The starting design was an antibody Fv directed at a Nif11-like leader peptide family RiPP precursor from Cyanobium.

Target: MNLDKSWVRLPSSPSGNRPSEFFIAFIKLIEKDEELQSKIKVAEDHEQIIDIAESAGFTFSCLELRTYSSDLSAHYFPWATKGNEFRRNFFKRKE

Starting design: VH: EVQLVESGGGLVQPGGSLRLSCAASGLTISDYLTRWVRQAPGKGLEWVSLITSRGRTNYADSVKGRFIISRHNSKNILYLQMNSLRAEDTAVYFCARGLSELGTEVWGQGTAVTVSA VL: DIQLTQSPSFLSASVGDRVTITCRASQGISYLLAWYQQKPGRAPKLLIYAASFRASGVPSRFSGSGSGTVFTLTISSLQPEDFATYYCQQTRNFVWTFGQGTKLEIK

The predicted pose of the binder on its target:
């Protein structure tokens, strides 16, 4: 898969885990769509990412996004240059 | 197994009201965008309304102001309150959970609404 | 409102044929176009989302392409189970408009 714009690298694991085709499609949509990128860049938590996805016709629980967030380094991800505490709080449930 | 089951359809007079229900099992509807789509006899599909996982709603122009989408999270039921019904609202009404991380959508079987004097 | 216009509205074809259905949007919708298949008395089934991605379990003979205002669904080799009505749908900004449909019948 060609994910080089969005990824530092795919996760490296003895089990060989990979993102689902749906998640890959979602990341590729973001790569192609500057309006979505701008919205994602200013998102304050994962709930706002869910809203952005739903505005494009996608619905999901963000499990894969949280799982692979440390490997998603494109400049438009809000956590891309932040530490683990920021990323943890970004994905923390609010209710 | 994941299911959506619509109910509450029936015969109603013009100007009347009806509430459709969509009971979900095997999924939590408040985690997903869900919607109503209708199909008049012999006609194409028409989107009616949606509610997002965070509760934002929108409506087709043809039903705006007359229909209200809502849900009851603990009962896991999606609703469509239909007011001021017109003959052109006659259709089978489907509920659906939108495309998710599983790469699929879930649709109910539909419930029939007939608006006739 | 965004209007979606499909062409043709009706298509007669044989098993094994390659068919193409076109959907035109009245405004640009980026890649936010889905394709559905519906058989009589059944709920619609999602085939293609985001213009070109196959939904889970959809055979590879179904493919989609396009962006902006013009989109196509192609079935590379028709099978008996593919005779159905096909709809395009746009999902931009919480407005979920369907095209009028294309009925695909056996010749």

All structures and binding outcomes here were computed, not measured. Numbering is sequential along each chain, heavy (HC) and light (LC).

The HC lay over target residues 47–60, where HC Arg54 formed salt bridges with target Glu47 and Asp51, and HC Leu33 and Ser53 made hydrogen bonds. LC Tyr31, Tyr49 and Phe53 covered the target helix running from Phe22 to Lys32, while the third LC loop met target Glu54 through Gly57.

## Design 1

HC Leu99Phe, HC Gly103Ile and LC Ser30Tyr were combined. Both HC residues had touched target Phe22, the glycine only lightly, and the leucine shared a backbone hydrogen bond with target Thr59. The serine had hydrogen-bonded to target Asp33. The calculation strongly disfavored the design. No reliable pose emerged, perhaps because three larger side chains crowded the interface.

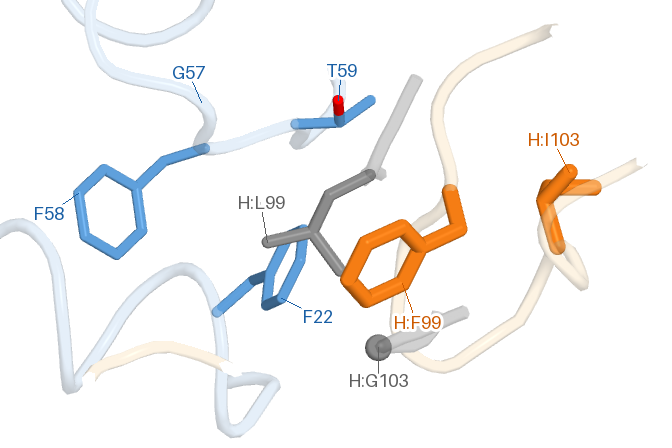
HC Leu99Phe and Gly103Ile (old side chains gray, new orange) with target Phe22, Gly57, Phe58 and Thr59 (blue). Dashes in these pictures mark polar contacts in a single prediction; the text counts only contacts that most of the models share.

## Design 2

HC Ser53Val replaced a hydrogen-bond partner of target Glu54, LC Tyr49Arg a ring against target Phe22, Ala25 and Phe58, and LC Phe94Pro a ring against target Glu54 and Ser55. The predicted effect was strongly negative. The binder could not be placed with confidence, possibly reflecting lost polar and aromatic contacts.

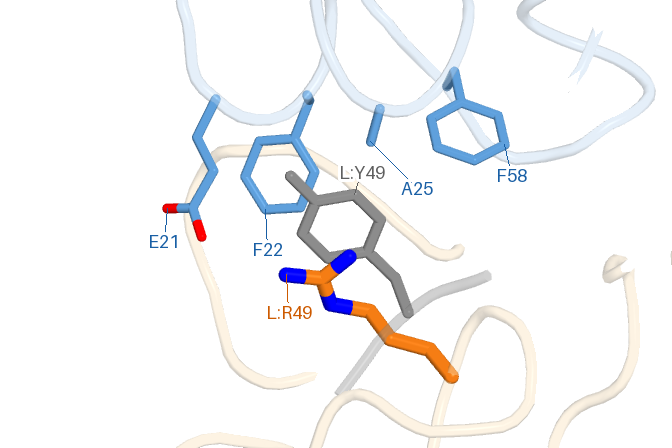
LC Tyr49Arg with target Glu21, Phe22, Ala25 and Phe58.

## Design 3

HC Ser53Asp, Arg54Trp and Leu99Ile changed, respectively, the partners of target Glu54, of Glu47 and Asp51, and of Phe22 and Thr59. They were predicted to diminish binding greatly. The pose was uncertain, but adding an acid and removing a base beside three target carboxylates plausibly caused repulsion.

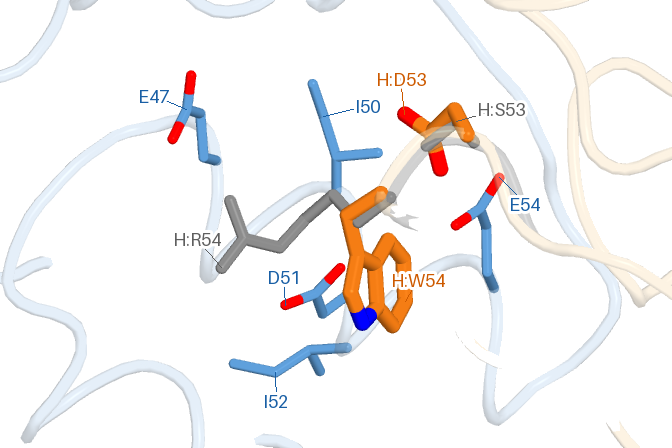
HC Arg54Trp and Ser53Asp, overlaid on the earlier pose, with target Glu47, Asp51 and Glu54.

## Design 4

HC Tyr32Arg, Arg54His and Ser100Val replaced a ring on target Thr59, the salt-bridging arginine, and a serine grazing target Phe22 and Thr59. The design was heavily disfavored by the calculation. It had no dependable pose; histidine, short and mostly neutral, may substitute poorly for arginine beside acids.

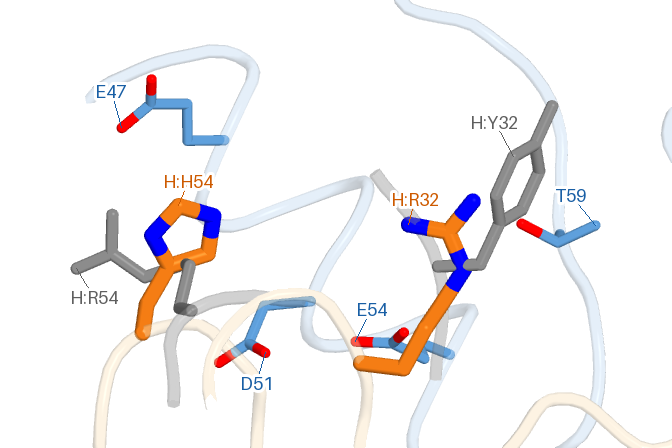
HC Arg54His and Tyr32Arg with target Glu47, Asp51, Glu54 and Thr59.

## Design 5

HC Tyr32Asn and Ser100Gly altered two neighbors of target Thr59, and LC Tyr49Glu replaced the ring on target Phe22, Ala25 and Phe58. A large negative effect was predicted. The complex was unresolved, although a carboxylate would probably suit that nonpolar patch badly.

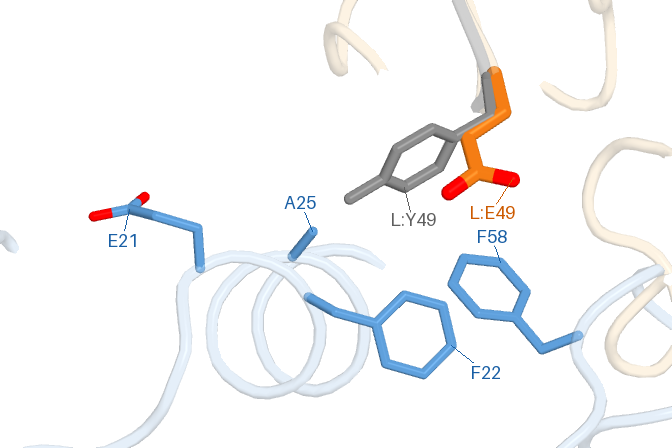
LC Tyr49Glu, overlaid on the earlier pose, with target Glu21, Phe22, Ala25 and Phe58.

## Design 6

HC Leu99Asp alone replaced the leucine that rested on target Phe22 and bonded to the target Thr59 backbone. It was predicted to boost binding and was carried forward. The aspartate only brushed those residues, HC Glu101 left target Phe22, and HC Tyr32 gained contact with target Phe60. These shifts do not readily explain the gain.

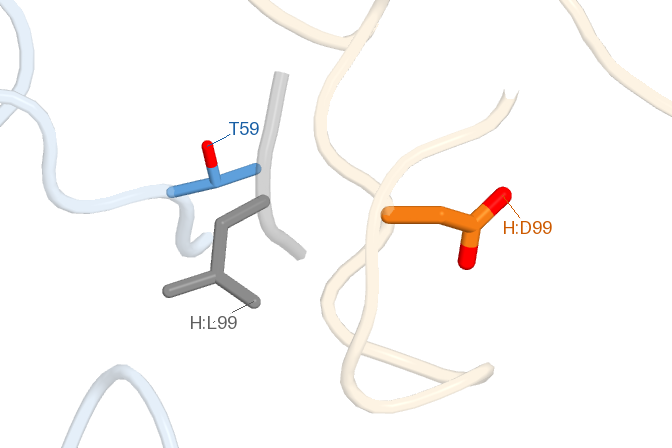
HC Leu99Asp with target Thr59, the old binder overlaid on the new pose.

## Design 7

HC Gly98Pro accompanied LC Tyr31Lys and Thr91Leu. The glycine had grazed target Thr59, the tyrosine lay on target Leu29 and Lys32, and the threonine hydrogen-bonded to the target Ala56 backbone. Against the best design so far, the predicted effect was negative. Proline settled on target Phe22 and Thr59, but both new LC residues made only faint contact, which may have outweighed that gain.

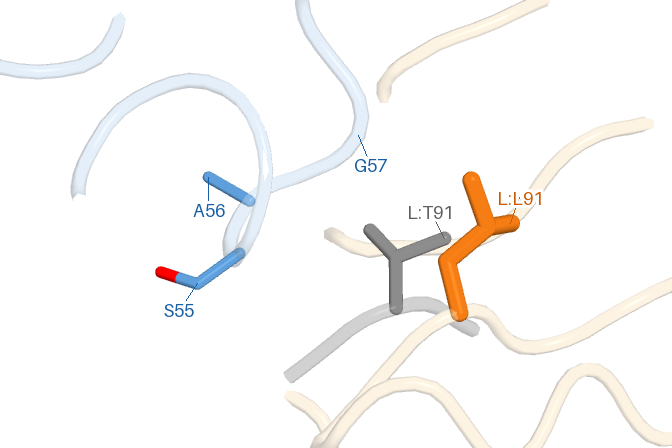
LC Thr91Leu with target Ser55, Ala56 and Gly57.

## Design 8

LC Tyr31Lys, Phe53Thr and Thr91His replaced the ring on target Leu29 and Lys32, another on target Ala25 and Lys28, and the partner of target Ala56. The calculation disfavored them by a wide margin. No trustworthy pose remained, perhaps because the target helix lost two aromatic partners.

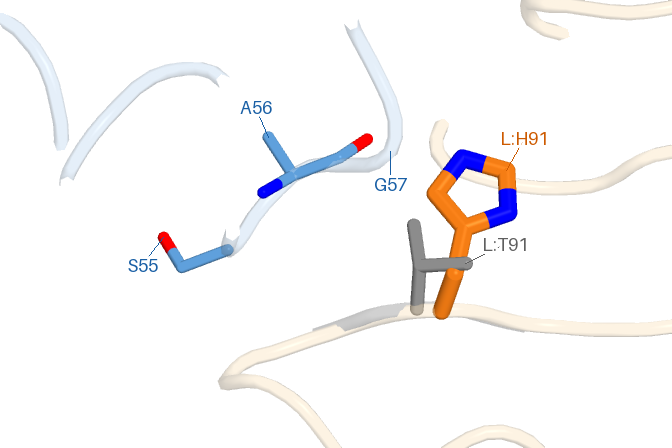
LC Thr91His with target Ser55, Ala56 and Gly57.

## Design 9

HC Leu102His changed a residue with no consistent target contact. It was predicted to diminish binding sharply. Histidine made none either, and LC Leu32 lost contact with target Leu29. Direct contacts do not explain this; the leucine may support the shape of its loop.

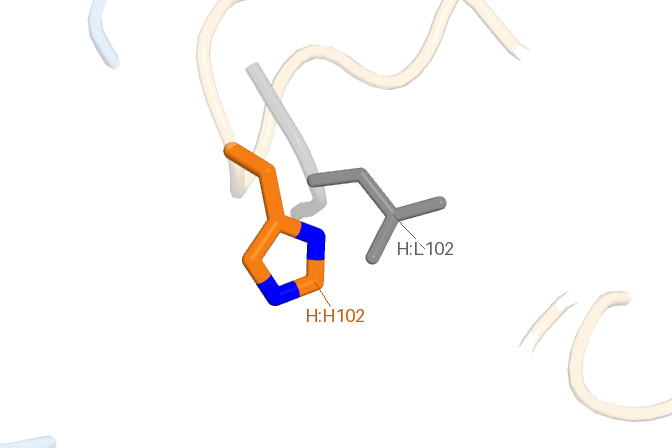
HC Leu102His, with no target residue near enough to draw.

## Design 10

HC Thr52Ser and Asp99Phe came with LC Tyr31Phe. The threonine had skimmed target Asp51 and Glu54, the aspartate target Phe22 and Thr59, while the tyrosine covered target Leu29 and Lys32. The predicted effect was strongly negative. HC Ser52 and LC Phe31 kept the old contacts, and HC Phe99 pressed on target Phe22 and Gly57. Its bulk may have disturbed neighbors, since HC Tyr32 lost target Phe60 and LC Tyr49 lost target Ala25.

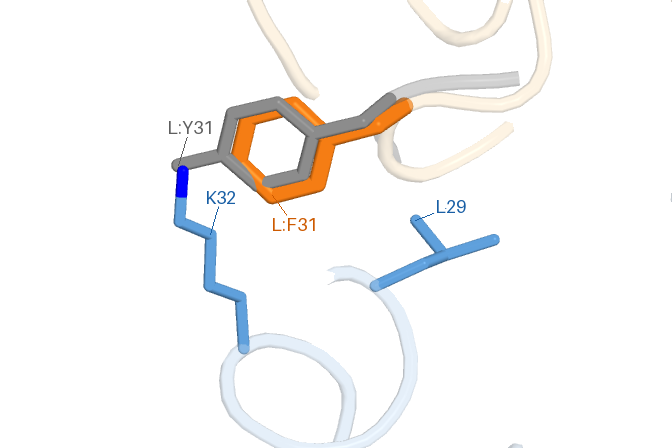
LC Tyr31Phe with target Leu29 and Lys32.

## Design 11

HC Thr52Ser, near target Asp51 and Glu54, joined LC Thr91Leu, on target Ala56 and Gly57, and LC Val95Pro, at a position without steady contact. The calculation favored the design, and all three edits were kept. HC Ser52 and LC Leu91 touched the target only lightly, and LC Pro95 stayed clear, but LC Trp96 gained contact with target Ser55. Proline may have stiffened the loop, though no edit was isolated.

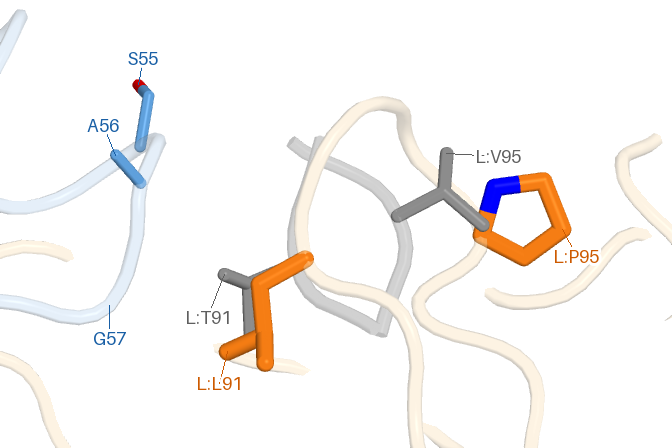
LC Thr91Leu and Val95Pro with target Ser55, Ala56 and Gly57.

## Design 12

LC Tyr31Lys, now alone, removed the ring from target Leu29 and Lys32. This was predicted to diminish binding greatly. No reliable placement was found. Lysine lacks a flat packing surface and may also be repelled by target Lys32.

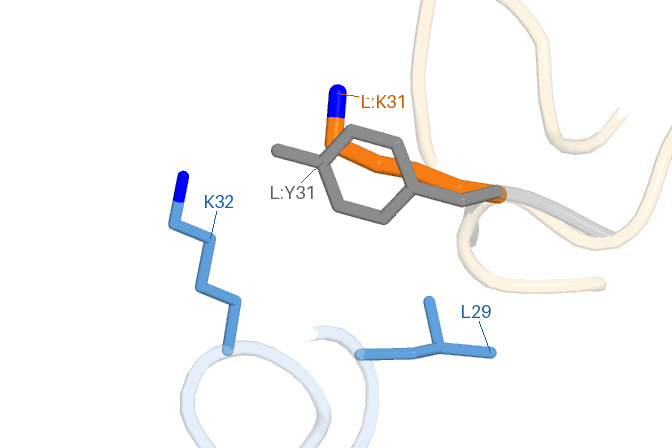
LC Tyr31Lys with target Leu29 and Lys32.

## Design 13

HC Leu102His, outside the steady contacts, was combined with LC Phe53Ile, on target Ala25 and Lys28, and LC Phe94Tyr, on target Ser55. The set was disfavored by the calculation. Histidine grazed target Glu21, isoleucine kept only target Ala25, and tyrosine sat loosely. HC Ser100 gained a hydrogen bond to target Thr59, but LC Tyr49 and Ala50 lost contacts, suggesting that looser LC packing mattered more.

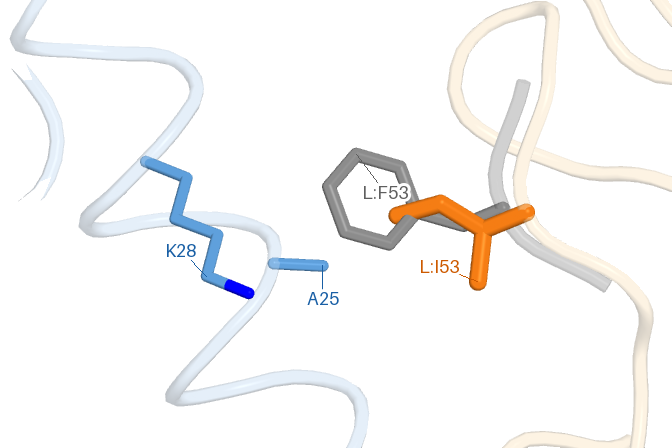
LC Phe53Ile with target Ala25 and Lys28.

## Design 14

LC Ser30Ala, Tyr49Phe and Leu91Phe replaced the serine bonded to target Asp33, the tyrosine on target Phe22 and Ala25, and the leucine skimming target Ser55 through Gly57. The predicted effect was positive, making this the best design so far. The hydrogen bond disappeared, but LC Phe49 added target Glu21 and LC Phe91 lay against target Ala56 and Gly57. LC Ala50 took over target Leu29 from LC Leu32. Fuller packing probably helped, although the credit cannot be divided.

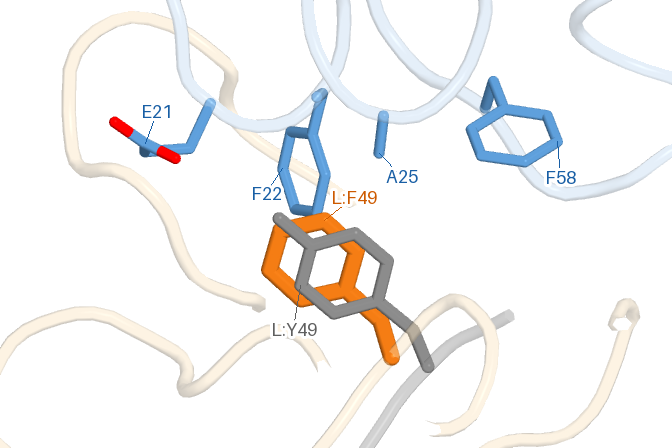
LC Tyr49Phe with target Glu21, Phe22, Ala25 and Phe58.

## Design 15

LC Tyr31Phe removed only the hydroxyl from the ring on target Leu29 and Lys32. The calculation disfavored it. Both contacts persisted, while target Leu29 passed from LC Ala50 back to LC Leu32. The hydroxyl apparently contributes, but the contacts do not show how.

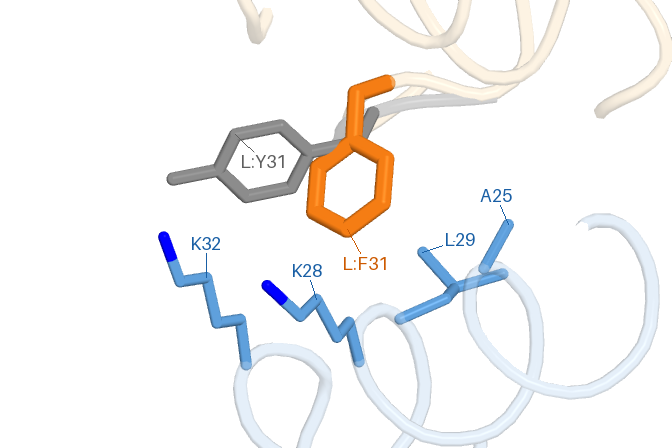
LC Tyr31Phe with target Ala25, Lys28, Leu29 and Lys32.

## Design 16

HC Leu33Gln, HC Asp99Asn and LC Phe49Tyr changed a leucine whose backbone bonded to target Glu54, an aspartate brushing target Phe22 and Thr59, and the ring on target Glu21, Phe22 and Ala25. The predicted effect was large and negative. The binder adopted a different pose, with glutamine grazing target Glu54 and the other two lacking steady contact. Which edit caused the shift was unclear.

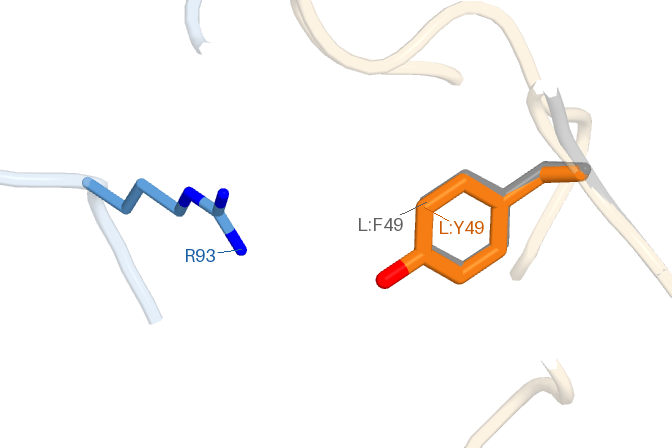
LC Phe49Tyr with target Arg93, the old binder overlaid on the new pose.

## Design 17

HC Arg54Glu, Arg56Val and Gly98Arg replaced the salt-bridge partners of target Glu47 and Asp51 and a glycine near target Thr59. They were predicted to diminish binding. Both bridges vanished, and glutamate sat close to target Glu47. This charge mismatch probably outweighed the new arginine's contacts with target Phe22 and Thr59 and its hydrogen bond to target Gly57.

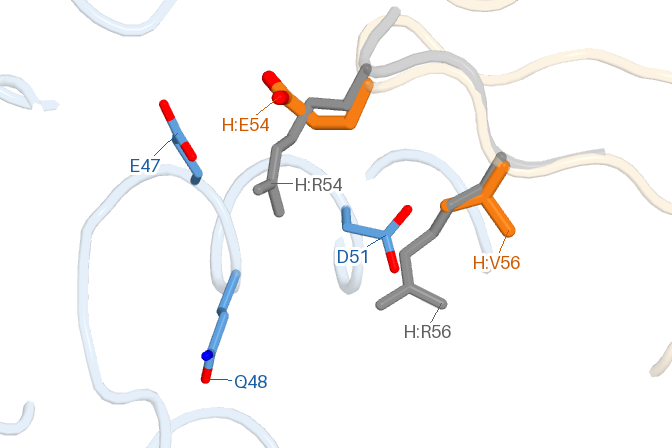
HC Arg54Glu and Arg56Val with target Glu47, Gln48 and Asp51.

## Final design

Design 14 was the overall best, strongly favored over the start by the calculation and with a confidently predicted interface. It carried HC Thr52Ser and Leu99Asp with LC Ser30Ala, Tyr49Phe, Thr91Phe and Val95Pro.

Final sequence: VH: EVQLVESGGGLVQPGGSLRLSCAASGLTISDYLTRWVRQAPGKGLEWVSLISSRGRTNYADSVKGRFIISRHNSKNILYLQMNSLRAEDTAVYFCARGDSELGTEVWGQGTAVTVSA VL: DIQLTQSPSFLSASVGDRVTITCRASQGIAYLLAWYQQKPGRAPKLLIFAASFRASGVPSRFSGSGSGTVFTLTISSLQPEDFATYYCQQFRNFPWTFGQGTKLEIK

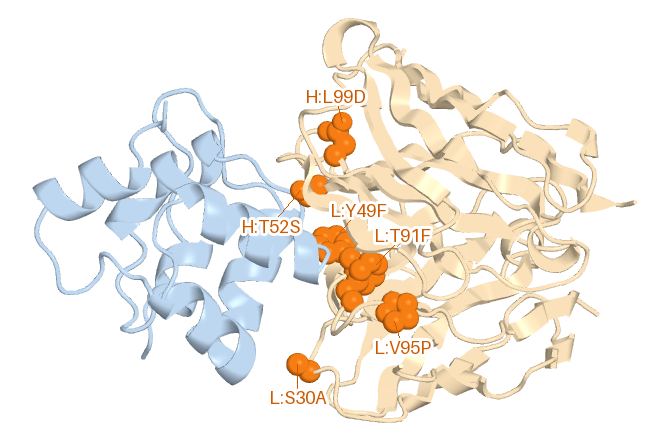
The final complex, with the target pale blue, the binder pale orange and side chains changed from the start as orange spheres.

The predictions favor positive charge at HC 54 and 56, facing target Glu47 and Asp51, with HC Leu33 and Ser53 hydrogen-bonding to target Glu54. They favor aromatic rings along the target helix at LC 31, 49 and 53, over target Ser55 through Gly57 at LC 91, 94 and 96, and over target Thr59 through Ser61 at HC 32.

Single edits give the firmest preferences: tyrosine over lysine or phenylalanine at LC 31, aspartate over leucine at HC 99, and leucine over histidine at HC 102. The rest is inferred from modelled contacts and combined edits, which argue against acids facing the acidic patch, charge at LC 49, bulky nonpolar residues at HC 99, and stripping rings from the helix contact.